Q: What surface of the target does this binder cover?

A: The target is a bacterial DUF1579 domain-containing protein, and the binder, a 92-residue minibinder, lies across a set of its strands and their adjoining loops. The strands present many nonpolar side chains, with polar and charged groups among and around them. Every structure and every effect on binding described here comes from computation rather than measurement.

Q: These are the starting sequences.

Target: MKHSLVSFTRFALVTAVVLLGNSARAEDKEKSKPVELELIKASIGVWDAACEVWPQGRDKESVKLKGVETNRAYGEYWLASDFESEFMGQVSKVHSIVGYDLNQGKLVGKIIDHGPYMATMTGDYDQKAKTITWTTKVKTSSGKPMEQKTTVTLKSADKRLLVLSMLNQNTKKFSEFMRITYTRRK

Binder: MERIVVEGSPQGVKDFLLSKGLDLEEIEALFASYKELEEMGRARPSPPISAKFLYAGAAIVRDKNGNRYLVFVYLSDPDDPDIVTAEIYKMP

The first trial makes the binder edit A59P. What happens?

A: A59, in strand 2, rests against target Q56. With proline there, computed binding goes down sharply, and no reliable bound arrangement emerges. Proline lacks a backbone NH and restricts backbone angles, so it probably distorts the strand just where binder I60 hydrogen bonds to target Q56. The start remains the running best.

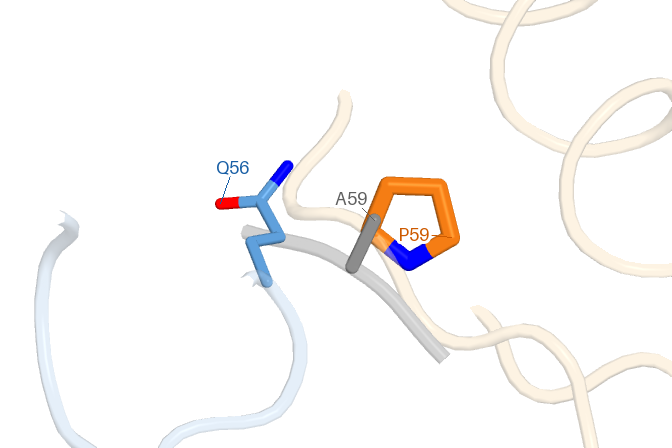
A59P is shown beside target Q56, with the old side chain gray, the new one orange and the target residue blue. Dashes in these pictures mark polar contacts in a single prediction; only those that persist from model to model count as bonds in the text.

Q: What about L70I?

A: L70, in strand 3, touches target V63 and F87. The edit is predicted to be tolerated, with no real gain, and is not kept. Isoleucine holds on to target F87 and trades V63 for M88, while binder F53 and F72 also meet F87. The nonpolar contact seems to be redistributed without being improved.

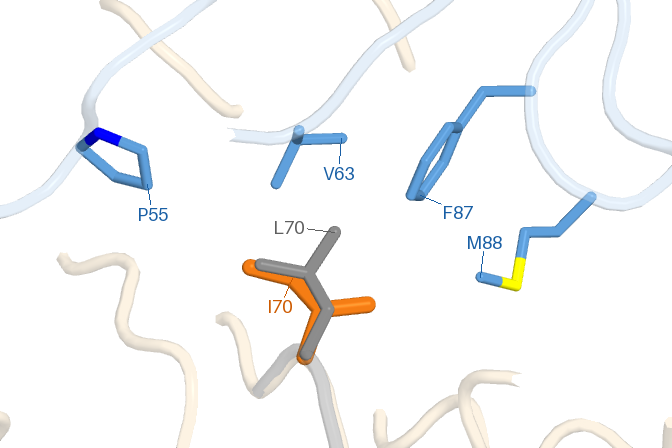
L70I is shown with target P55, V63, F87 and M88.

Q: How do I60H and Y89T fare together?

A: I60, in strand 2, lies against target E61 and V63, and its backbone hydrogen bonds to Q56. Y89, in binder strand 4, covers target F87, M88 and Q90. The predicted effect is strongly negative, and the pair is dropped. The binder can no longer be placed with confidence. Replacing two packing side chains with more polar ones plausibly loosens both patches, but their shares cannot be separated.

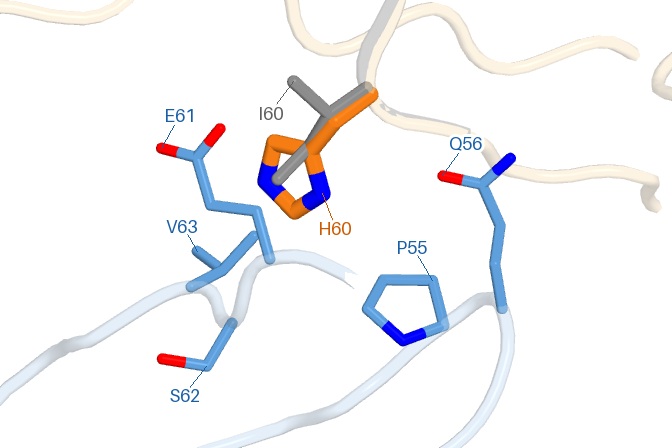
I60H is overlaid on the earlier design's pose, near target P55, Q56, E61, S62 and V63.

Q: What does S50V do?

A: S50, in helix 3, hydrogen bonds to target S92. Predicted affinity is essentially unchanged, so serine stays. Valine gives up that bond and only grazes target L65, F83, S85, S92 and M178. These faint contacts may just offset the loss.

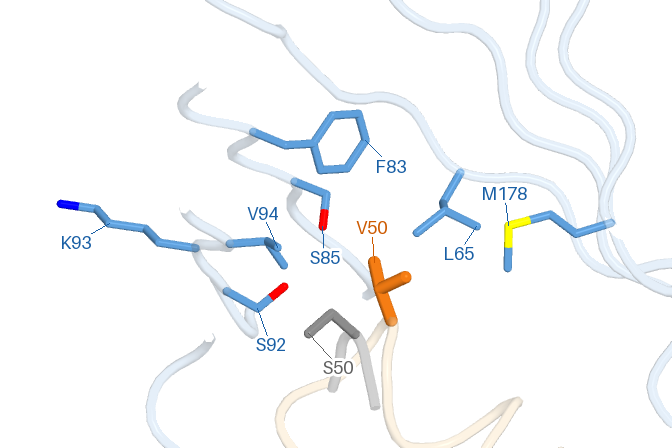
S50V is shown among target L65, F83, S85, S92 and M178.

Q: And R42L with P48S?

A: Both sit in the loop before helix 3. Binder R42 leans on target M146, while binder P48 skims target D113, H114 and G115. Computed binding goes up, and this variant becomes the running best.

L42 touches target T140 as well as M146, and S48 sits against target S92 and D113, hydrogen bonding to the latter. Some contacts disappear, including the salt bridge from binder R44 to target D113. Leucine may suit the methionine's surroundings better than a charged arginine, and serine offers a hydrogen bond donor that proline lacks. Either edit, or both, could be responsible.

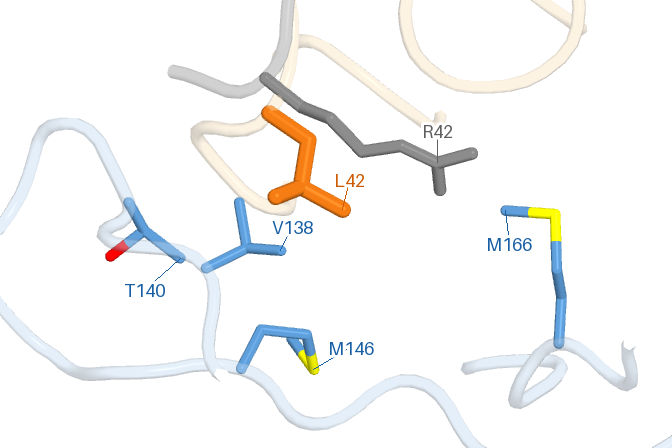
R42L is shown with target V138, T140, M146 and M166.

Q: With those edits in place, what comes of S50L?

A: Binder S50 still has its hydrogen bond to target S92 going into this trial. Leucine is predicted to be advantageous and is carried forward. It settles against target L65, F83 and M178, and the backbone of binder I49 picks up a hydrogen bond to target S92. Reach is the likely reason: leucine extends into a nonpolar patch that the shorter valine only brushes.

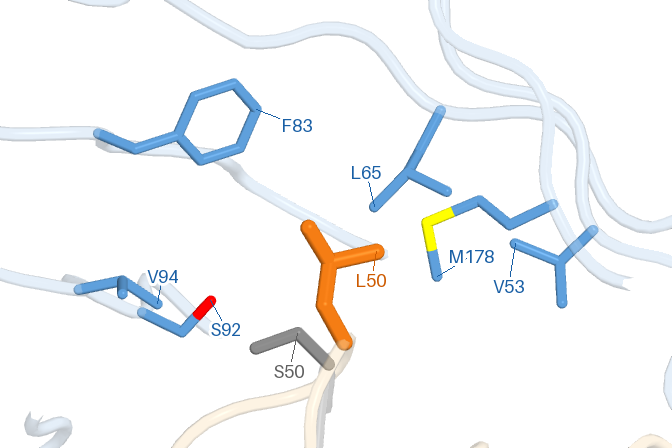
S50L is shown among target V53, L65, F83, S92, V94 and M178.

Q: What happens with S48N and Y89L?

A: In the running best, loop residue S48 touches target D113, and Y89 lies over target F87, M88 and Q90. Predicted affinity decreases steeply, so neither edit is kept. There is no dependable pose from which to read new contacts. This pair and the earlier I60H and Y89T pair both remove the tyrosine, which suggests that its broad ring matters, but Y89 is not edited alone in either.

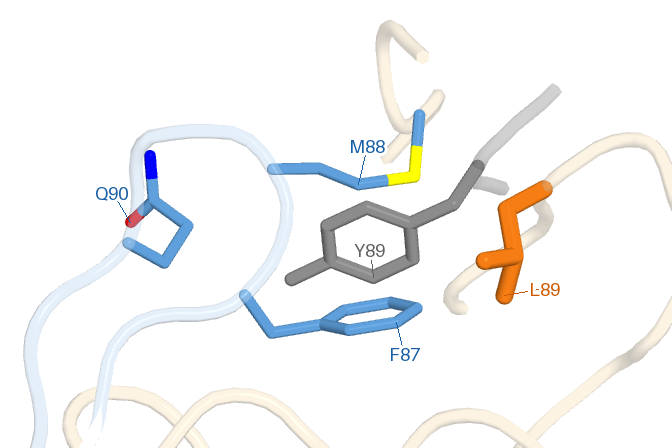
Y89L is overlaid on the earlier design's pose, beside target F87, M88 and Q90.

Q: How about A58I?

A: A58, in strand 2, makes only glancing contact with target P55 and Q56. The predicted effect is negative, and alanine stays. Isoleucine does press on target P55, but binder F53 loses its own contact with that proline. Binder A59 also leaves target Q56, and binder L50 leaves target L65. The added bulk seems to unseat neighbouring parts of the interface.

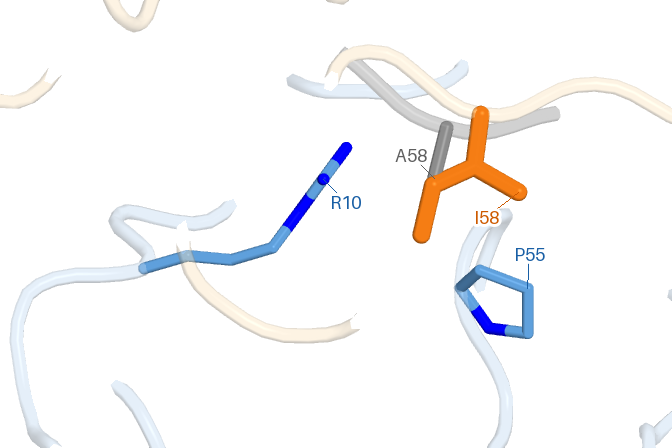
A58I is shown with target R10 and P55.

Q: What is the result of E39Q?

A: E39, in helix 2, hydrogen bonds through its backbone to target S141. Computed binding holds level, and the running best stands. Glutamine makes the same backbone bond, so the negative charge appears to contribute little here.

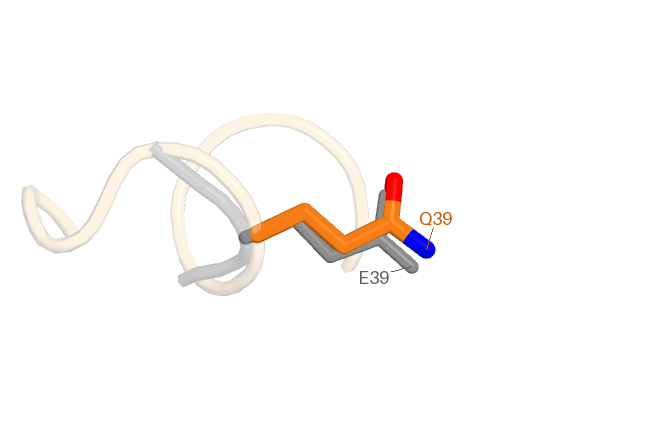
E39Q is shown with no target residue close enough to be drawn.

Q: And E39H combined with P47H?

A: E39 has that bond to target S141, and binder loop residue P47 rests on target H114 and G115. The predicted effect is neutral, and the pair is not adopted. H39 keeps only a light touch on target S141. H47 retains the proline's contacts and adds hydrogen bonds to target D113 and the backbone of G115. Nearby, binder S48 gains a backbone bond to target D113 while binder S46 loses its bond to it. Gains and losses may cancel, though the separate effects are unknown.

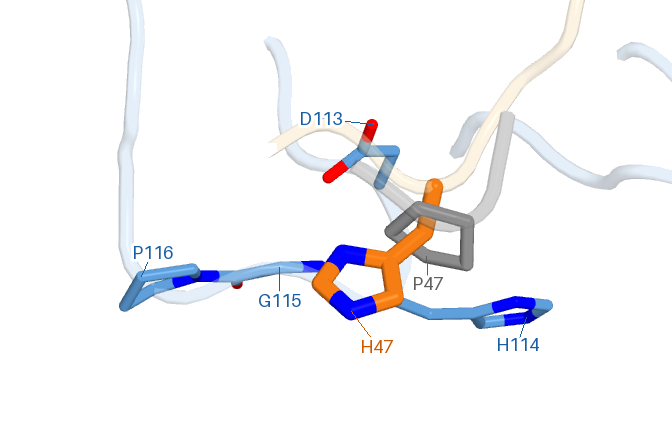
P47H is shown with target D113, H114, G115 and P116.

Q: What does I60V do by itself?

A: I60 packs against target E61 and V63 and holds Q56 through a backbone hydrogen bond. The edit is predicted to be damaging and is left behind. Valine, one carbon smaller, hardly reaches those residues, and the hydrogen bond is gone. Isoleucine's extra length probably helps seat strand 2 on the target.

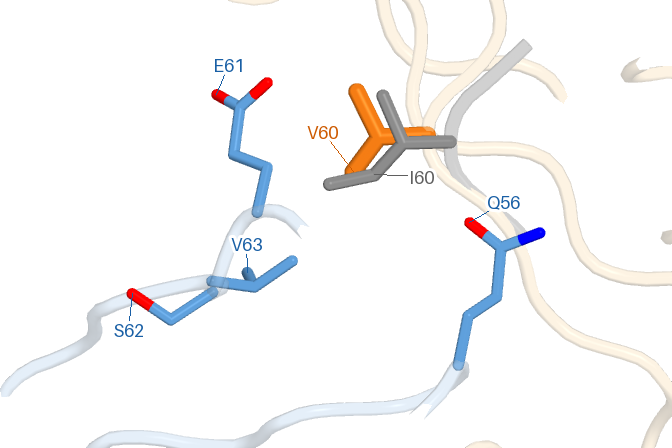
I60V is shown beside target Q56, E61, S62 and V63.

Q: What about L24E?

A: L24, in helix 2, has no lasting contact with the target. Predicted affinity increases, and the edit joins the running best. Glutamate makes no steady contact either, but elsewhere binder L42 now meets target Y117, and the backbones of binder A43 and R44 hydrogen bond to that tyrosine. Meanwhile binder S46, I49 and L50 lose contacts with target D113, F87 and L65, respectively. An indirect effect on the loop is possible, but the contacts do not explain how this edit helps.

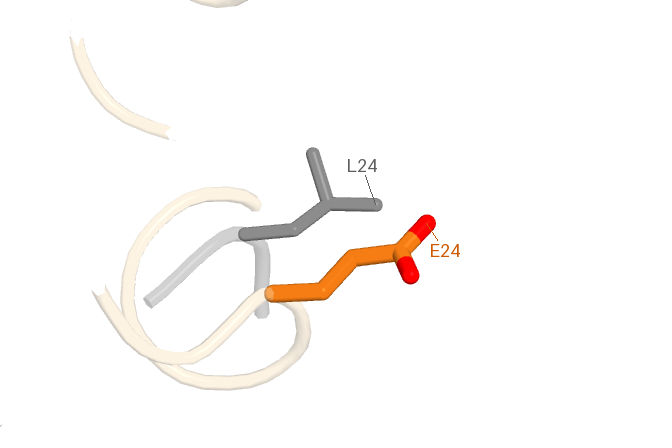
L24E is shown with no target residue near enough to appear.

Q: How does M40N fare?

A: M40, in helix 2, lies against target T140 and M146, and its backbone hydrogen bonds to T140 and S141. Computed binding goes down, so methionine is retained. Asparagine merely brushes target T140 and S142, and binder L42, A43 and R44 all let go of target Y117. The long nonpolar side chain probably anchors this end of the helix and positions the following loop in a way that a short amide cannot.

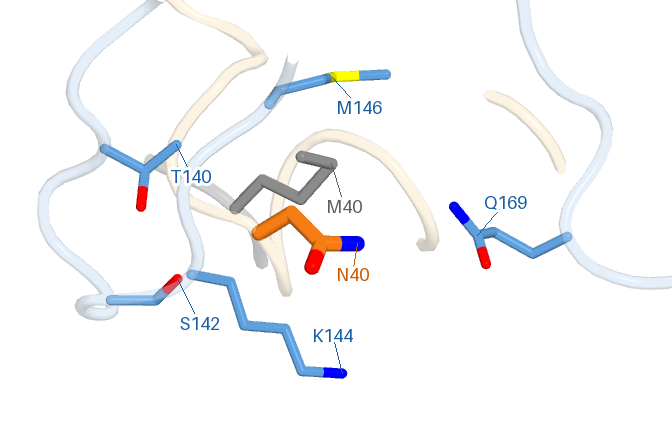
M40N is shown with target T140, S142, K144, M146 and Q169.

Q: What follows from E39V?

A: In the present running best, E39 has no persistent target contact. Valine has a negative predicted effect and is not kept. It grazes target S141, while binder M40 loses target M146, and binder R44 and I49 lose backbone bonds to target Y117 and V91, respectively. Glutamine is tolerated here, as is histidine in a pair, so lost charge is an unlikely cause. Valine branches close to the backbone and suits helices poorly, which may disturb helix 2.

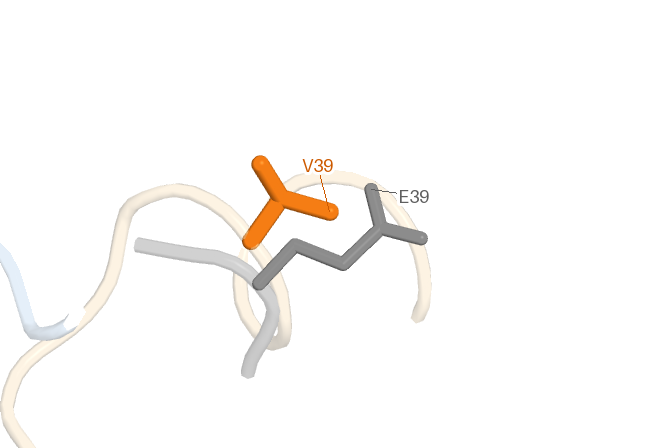
E39V is shown without target residues, as none is close enough to be drawn.

Q: And I49S?

A: I49, in helix 3, packs along target Q90, V91 and S92, with backbone hydrogen bonds to V91 and S92. The edit is predicted to be severely damaging, and isoleucine stays. Serine keeps only a contact with target S92, and the binder shifts on the target. Some new contacts form, but binder R3 leaves target Q90, and binder L42 and A43 lose target Y117. Isoleucine's bulk likely holds the helix in register with this target strand.

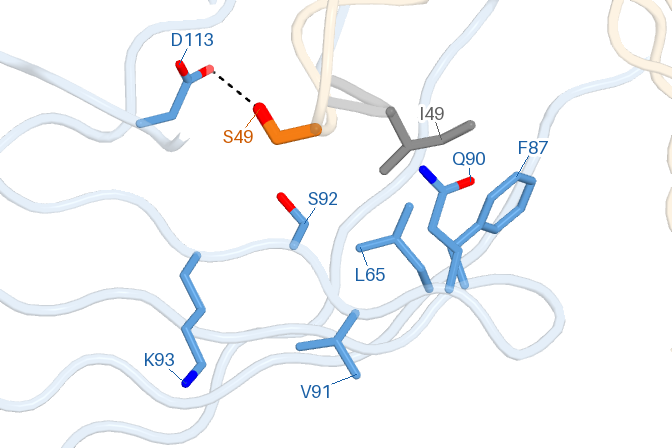
I49S is shown among target L65, F87, Q90, V91, S92 and D113.

Q: Which design is best overall?

A: It is the one carrying L24E, R42L, P48S and S50L. Its predicted binding is far better than the start's, and its interface is modelled with confidence.

Final binder: MERIVVEGSPQGVKDFLLSKGLDEEEIEALFASYKELEEMGLARPSPSILAKFLYAGAAIVRDKNGNRYLVFVYLSDPDDPDIVTAEIYKMP

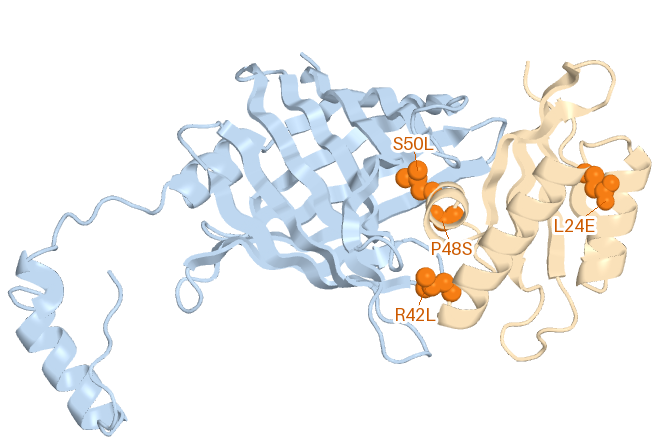
The whole final complex is shown with the target pale blue, the binder pale orange and the side chains that differ from the start as orange spheres.

Q: What does this target want from a binder?

A: The predictions favor a nonpolar helix 3 laid on the target's strands. That means isoleucine at binder position 49, along target Q90 to S92, and leucine's reach at 50, toward target F83. Binder F53, L54 and Y55 extend this surface over target residues including V53, F177 and M146, though no trial tests them.

On one flank, the predictions favor binder M40 against target T140 and M146, followed by a loop that carries L42 and S48, supported only as a pair, and engages target Y117. On the other, they favor binder I60 against target V63, leucine or isoleucine at 70 on target F87, and probably an aromatic ring at 89. Binder R62 and R68 form untested salt bridges with target E61. Away from the interface, glutamate is favored at binder position 24 for unclear reasons.

In the binder, the predictions argue against proline at 59, extra bulk at 58, valine at 39, a shorter side chain at 60, and small polar replacements at 40 or 49.